Student: The target is an Apea-like HEPN domain-containing protein from Mycobacteriales, and the binder is a 67-residue minibinder.

Target sequence: MTTVEVELINIAVAIEYWVGACKKDSGSRPQWTKVKNRGYAELLAMHVGSEFREFVGGDECKWARLFWDRYTALKHDPLVSYDSYEISTLMRSGRILLMCALLNRVAGSKEPTRWICQSTQFYGLGERIQDLMASKPKLFRR

Starting binder: SKIKEIEKAIPKTLKAKFPSFRSFSGSSSFSFSSSSNGSFSSDEKAELPELALDAFFEAVAKLRKEQ

Co-folded model of the target and the binder:
């Protein structure tokens, strides 16, 4: 398993941990408990702000399903191999998602998501993930 | 209480690195505007996302240790 694959797994585990903690602490933010049959990355991507949706090409749920599919496959089968450019792109965009979620929480607003997803710092990554998502005509359901 | 420990760790790390950073005592006092004296510079903004992640992983690791 490559370093990039290990990092993707670590980001997915972190997303699961954070969303799980938010659900337990959701007395003042009940949207975490109302949505059934949504994956952890999907819930978080819908939550952080529309600028993340635009950053990943307009369909944050498609992005989240691809991200989680790759995480699940890598976790389950240590011999599976994916294109390292694809895995790196998903890993780095998963980092962006978590960065947005954490800073939004600290700021008490979605301003960090707008700033991060529209920054020149991450512009190149935004183009990469948008191209990747455009190359995926369909994603499997669960 | 886990999310509250993480919520505390991130501002603490940011304040240690950027003394102009204000804490969040039950209200938003945090600004990303680049045009005010209380705002983060371009260099500070470039570091914030990675610092937040570092603080998060550090806090999670600490919470997983036995007392």
């Amino acid at each position: 398993m490559t370093t990039v694959e290990v990092e993707l797994i670590n980001i997915a585990v972190a997303i699961e941990y954070w969303v799980g903690a938010c659900k337990k602490d959701s007395g003042s933010r009940p949207q975490w408990t109302k949505v059934k049959n949504r994956g952890y990355a999907e819930l978080l991507a819908m939550h952080v702000g529309s600028e993340f949706r635009e950053f990943v090409g307009g369909d944050e749920c498609k992005w989240a399903r691809l991200f989680w599919d790759r995480y699940t496959a890598l976790k389950h089968d240590p011999l599976v191999s994916y294109d390292s450019y694809e895995i790196s792109t998903l890993m780095r965009s998963g980092r962006i998602l978590l960065m947005c979620a954490l800073l939004n929480r600290v700021a008490g607003s979605k301003e960090p998501t707008r700033w991060i997803c529209q920054s020149t710092q991450f512009y190149g990554l935004g183009e990469r993930i948008q191209d990747l998502m455009a190359s995926k005509p369909k994603l499997f359901r669960r | 209480s886990k999310i509250k420990e993480i919520e505390k760790a991130i501002p603490k790390t940011l304040k240690a690195k950027f003394p102009s950073f204000r804490s969040f005592s039950g209200s938003s006092s945090f600004s990303f505007s680049s045009s005010s004296n209380g705002s983060f510079s371009s260099d500070e903004k470039a570091e914030l996302p990675e610092l937040a992640l570092d603080a998060f992983f550090e806090a999670v690791a600490k919470l997983r240790k036995e007392q």

How does the starting design sit?

Tutor: All the structures and binding effects we discuss are computed, not measured in a laboratory. In the binder's first helix, I3 and I6 lie against target W18, I10 meets target L102 and V106, and E7 forms a salt bridge with target R105. In its second helix, P49, A52, L53 and F56 cover a largely hydrophobic surface that includes target L98, M99, L103 and W115. Phenylalanines in the connecting loop also reach the target.

Student: Is the I3L+L14D design likely to gain or lose affinity?

Tutor: It is predicted to lose affinity, so the starting design remains the parent sequence. Binder L3 keeps the contacts of I3, including target W18 and C22. Binder L14 only grazes target L103, and D14 has no steady partner. The pose shifts, parting binder P11 from target V106 and binder F30 from target A107, while binder F18 reaches target W115. A charge near a hydrophobic surface may be responsible, though the edits aren't separated here.

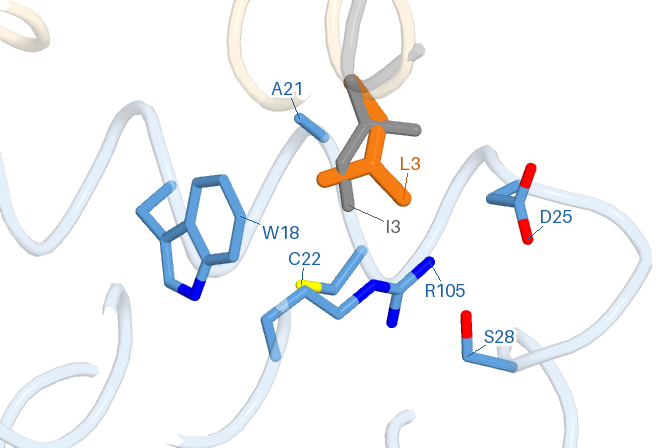
I3L, with the old side chain gray, the new one orange, and target residues including W18, A21 and C22 blue. Dashes in these pictures mark polar contacts in a single prediction; some don't hold up in repeat predictions, and the text doesn't count them.

Student: How would you characterise the effect of F32Y+L53F?

Tutor: Very unfavourable: predicted binding suffers badly. In the parent sequence, loop residue F32 rests against target E111, P112 and W115, and binder L53 fits among target R95, L98 and M99. The variant cannot be placed reliably. Both side chains grow, so crowding is plausible at either site.

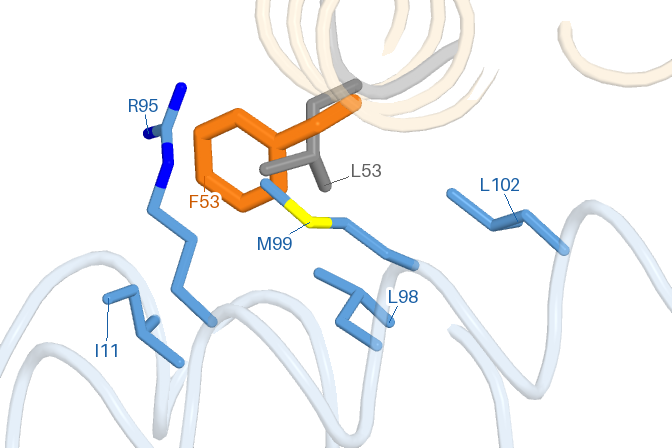
L53F beside target R95, L98 and M99.

Student: Would P49H be worth keeping?

Tutor: No, modelled binding declines sharply. Binder P49, in the second helix, nestles against target M99, W115 and I116, and with histidine no dependable binding arrangement emerges. I infer that this hydrophobic patch suits the compact proline ring better than a larger, polar one.

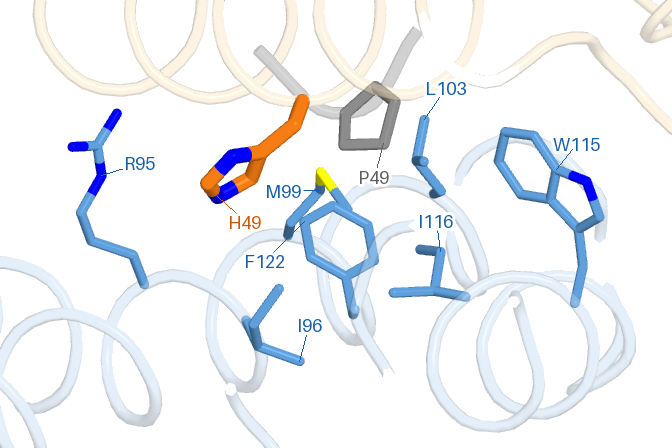
P49H among target M99, W115 and I116.

Student: Does K2M+I3L bind better or worse than the parent sequence?

Tutor: Neither, it is predicted to be about the same, and the edits aren't kept. Binder K2 only brushes target Y17, whereas M2 lies against target Y17 and A21. Binder L3 loses target A21 but keeps its other neighbours. The added hydrophobic contact at this end of the helix brings no evident net benefit.

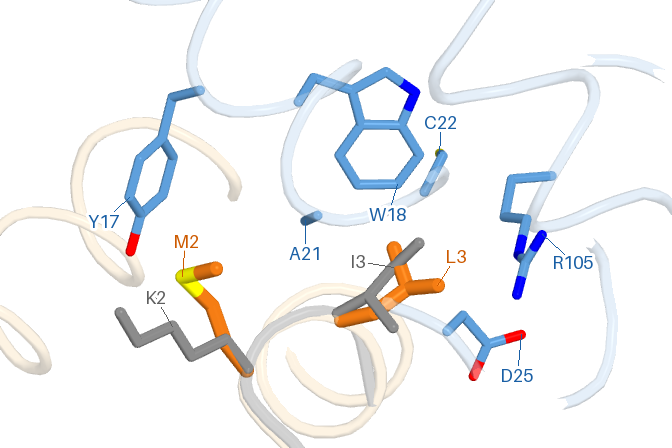
K2M and I3L near target Y17, W18 and A21.

Student: Should I expect A46K+P49V to gain or lose affinity?

Tutor: Expect a large loss. Binder A46 hydrogen-bonds to target Q121 through its backbone, and binder P49 occupies the patch by target W115. The variant has no trustworthy placement. Lysine could in principle keep a backbone bond, so I suspect the loss of proline, although this pair doesn't isolate it.

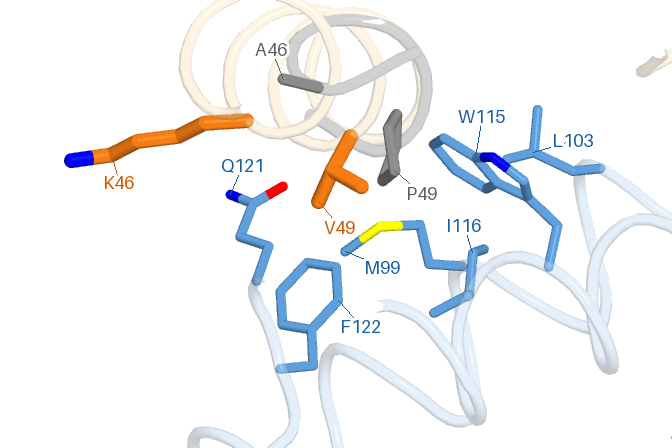
A46K and P49V with target M99, W115 and Q121.

Student: What is the effect of I10A+A46S on binding?

Tutor: The prediction is strongly unfavourable. Binder I10 normally touches target L102 and V106, and alanine would offer them much less hydrophobic surface. Serine at binder position 46, beside target Q121, is less helix-friendly than alanine. Either could matter, but the variant's position is too uncertain to tell.

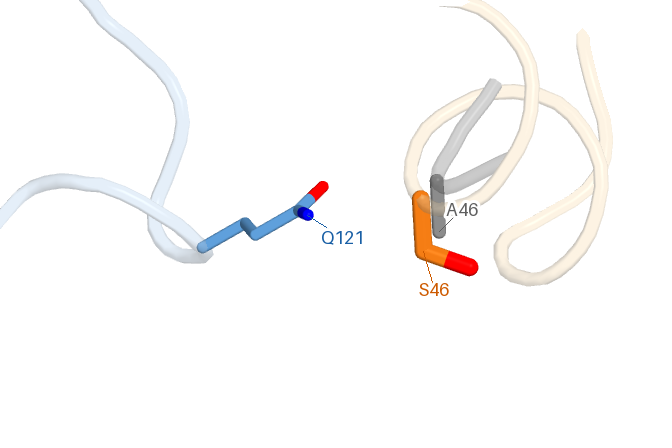
A46S beside target Q121.

Student: If L48A were adopted, would it be worth keeping?

Tutor: Yes, predicted binding improves greatly, and this becomes the parent sequence. Binder L48 leans on target W115, whereas A48 meets target L103. Binder F40, in the loop, now settles against target W115, while binder F30 leaves target A107. Trimming the leucine may let the helix sit more snugly and make room for the two aromatic rings to meet.

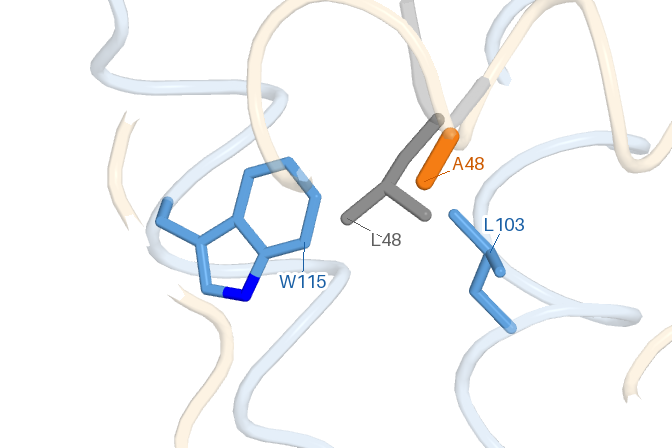
L48A with target L103 and W115.

Student: I'm deciding whether to order A46Q+L53E. Is it better or worse than the new parent sequence?

Tutor: Far worse, by prediction. Binder L53 lies against target L98, M99 and R95, and the variant finds no convincing fit. Glutamate might seem a partner for that arginine, but it would also put a charge against hydrophobic side chains. That is a plausible cost, though A46Q, beside target Q121, may contribute.

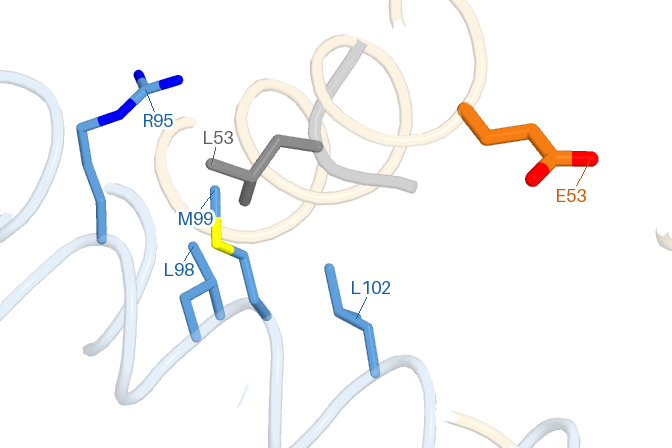
L53E laid onto the earlier design's pose, near target R95, L98 and M99.

Student: Is F24A+K45I likely to gain or lose affinity?

Tutor: It is predicted to lose a great deal. In this parent sequence, loop residue F24 touches target A107 and G108 and shares a backbone hydrogen bond with target V106, while A24 makes no lasting contact. Binder I45 still meets target W115, as K45 does. However, binder F40 loses target W115, binder A48 loses target L103, and binder P49 loses target F122. Either edit might be unsettling that cluster.

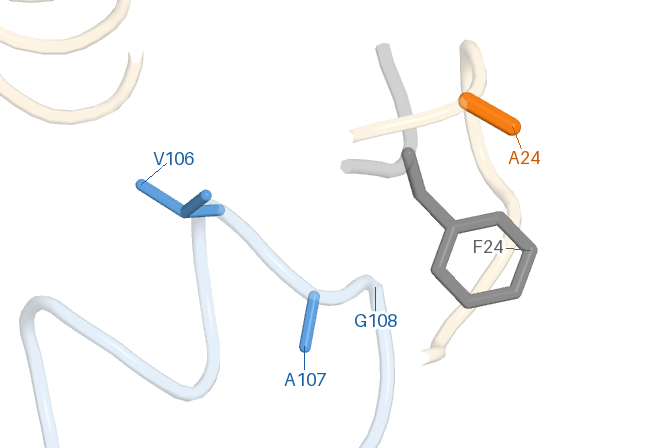
F24A near target V106, A107 and G108.

Student: How would you describe the effect of F32W?

Tutor: Neutral: computed binding is essentially unaltered, and the parent sequence stays. Although binder F32 touches the target in the starting design, it has no steady contact once L48A is present, and neither does W32. A larger ring apparently adds little when it has nothing to rest on.

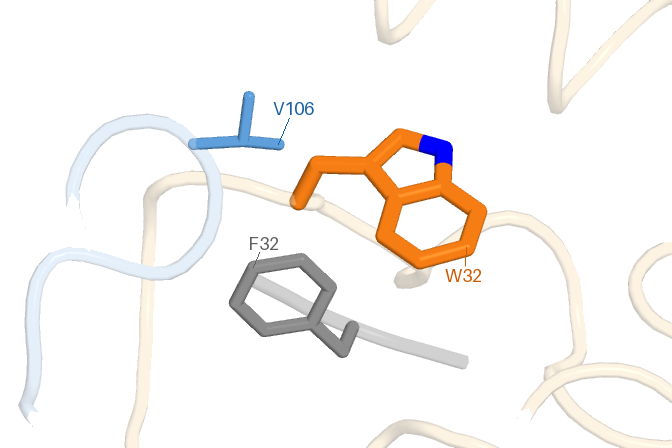
F32W near target V106, with the old binder laid onto the new pose.

Student: Is I6Y+F56I worth adopting?

Tutor: No, predicted binding falls steeply. Binder I6 and F56 both touch target W18, one from each helix, and F56 also reaches target A14, L98 and L102. The variant cannot be positioned with any certainty. Isoleucine may not fill the space the ring leaves, or tyrosine may crowd the target's tryptophan.

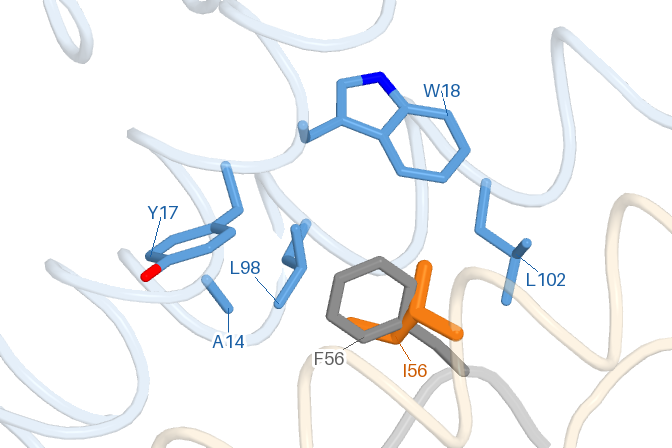
F56I among target A14, W18, L98 and L102.

Student: Does E50V come out better or worse?

Tutor: Worse; modelled binding drops. Binder E50 forms a salt bridge with target R95 and lies along target M99. Valine cannot pair with the charge and only skims the methionine. Binder F56 gains target Y17, but binder F40, A48 and P49 lose contacts, suggesting that the glutamate also helps seat the helix.

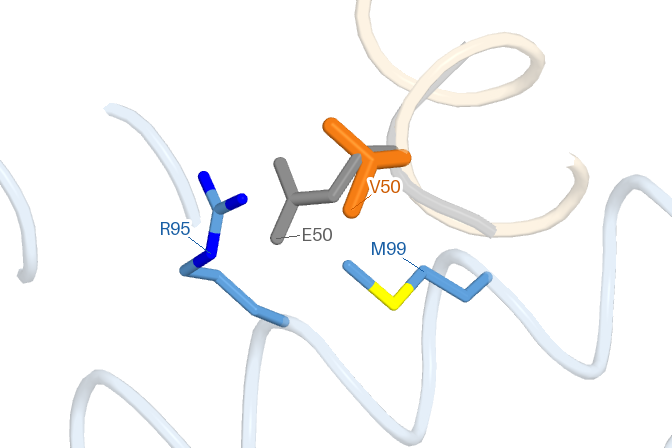
E50V beside target R95 and M99.

Student: Would P49I be expected to gain or lose affinity?

Tutor: A large loss is expected. In the current parent sequence, P49 is surrounded by target M99, L103, W115, I116 and F122, and isoleucine yields no reliable complex. Hydrophobicity alone therefore seems insufficient. Proline's shape or its constraint on the backbone probably matters, which also fits the histidine and valine designs.

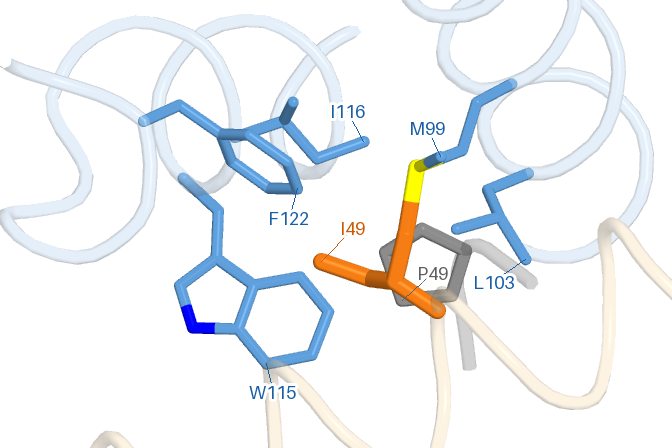
P49I among target M99, L103, W115, I116 and F122.

Student: What does F40I+L63W do to binding?

Tutor: It is highly unfavourable in the predictions. Binder F40 covers target L103 and W115, while binder L63, late in the second helix, hardly reaches target Y17. Where the variant sits is unclear. Losing the loop's aromatic ring could be costly, but so could the bulk of the new tryptophan.

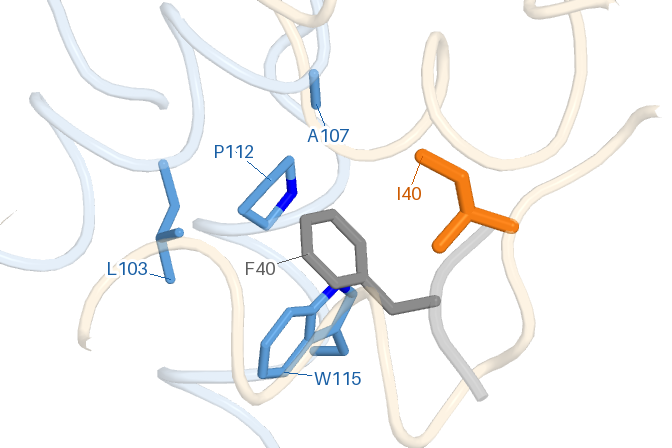
F40I laid onto the earlier design's pose, near target L103 and W115.

Student: Would you keep F24A+P49H?

Tutor: No, computed binding declines severely. The edits remove binder F24 from beside target V106, A107 and G108, and binder P49 from its hydrophobic pocket, leaving no credible placement. P49H alone is very damaging in the starting design, so it may be enough to explain this.

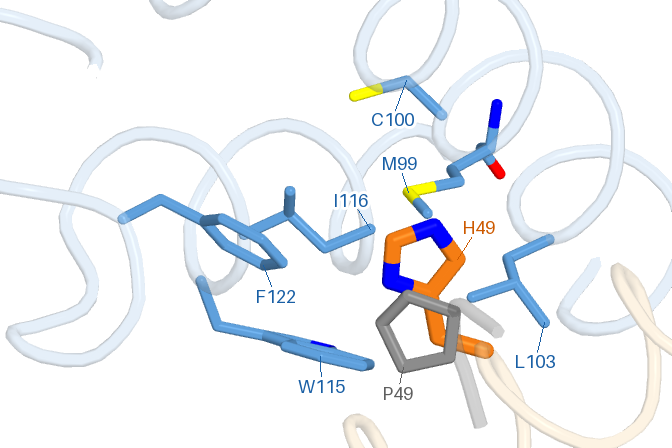
P49H laid onto the earlier design's pose, among target M99, W115 and F122.

Student: If I order I3V+A46K, should it bind better or worse than the parent sequence?

Tutor: Better; predicted binding improves, and both edits join L48A in the parent sequence. Binder V3 keeps the contacts of I3 with target W18, A21 and C22 and adds target D25. Binder K46 retains the backbone hydrogen bond to target Q121. These small differences don't clearly explain the gain or credit either edit. Since lysine is tolerated here, P49V looks the likelier culprit in A46K+P49V.

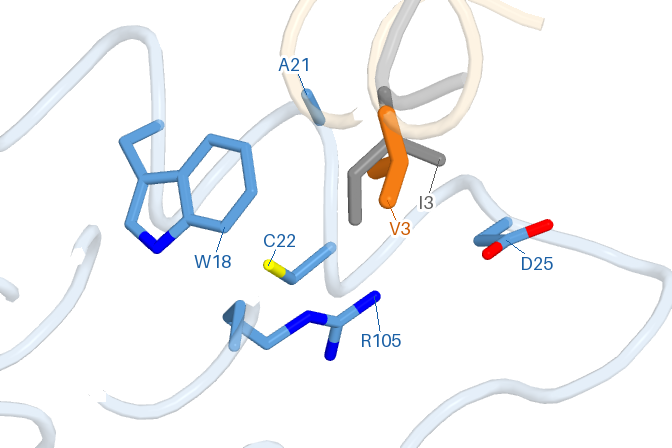
I3V beside target W18, A21, C22 and D25.

Student: Is F32W+P49H likely to gain or lose affinity?

Tutor: It is predicted to lose heavily. Binder F32 has no steady partner, binder P49 still sits in the pocket lined by target M99 and W115, and the variant has no well-defined fit. Given each edit's result on its own, histidine is the probable cause.

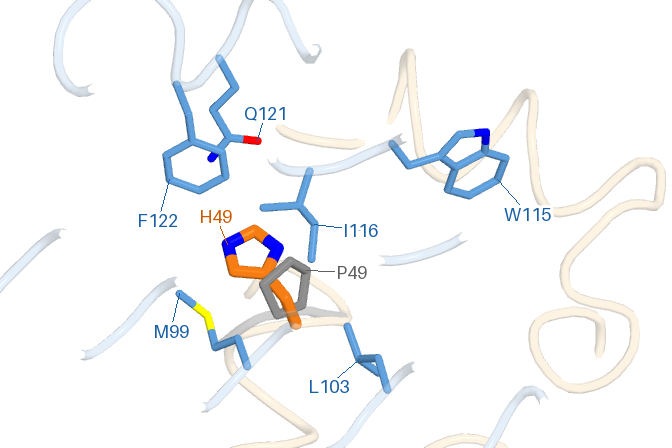
P49H with target M99, L103, W115 and F122.

Student: Which design comes out best overall?

Tutor: The one carrying I3V+A46K+L48A, which is predicted to bind far better than the start and has a confidently modelled interface.

Final binder: SKVKEIEKAIPKTLKAKFPSFRSFSGSSSFSFSSSSNGSFSSDEKKEAPELALDAFFEAVAKLRKEQ

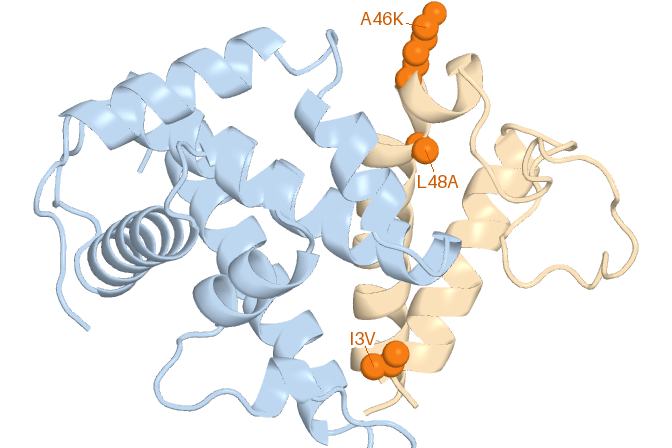
The whole final complex, with the target pale blue, the binder pale orange, and the side chains from I3V, A46K and L48A as orange spheres.

Student: So what does this target want from a binder?

Tutor: The predictions favour a closely fitted hydrophobic face on the binder's second helix. Single edits give the clearest evidence: proline at 49 against target M99 and W115, a small alanine at 48 by target L103, and glutamate at 50 to pair with target R95.

Paired edits suggest, less firmly, keeping leucine at binder position 53, phenylalanines at 40 and 56, and isoleucines at 6 and 10. Valine at 3, against target W18, and lysine at 46, whose backbone bonds to target Q121, are favoured together.

The predictions argue against replacing binder P49 or giving up the E50 salt bridge, and tentatively against acidic residues at binder positions 14 and 53. Extra hydrophobic surface at binder positions 2 and 32 shows no clear benefit, so fit seems to count for more than bulk.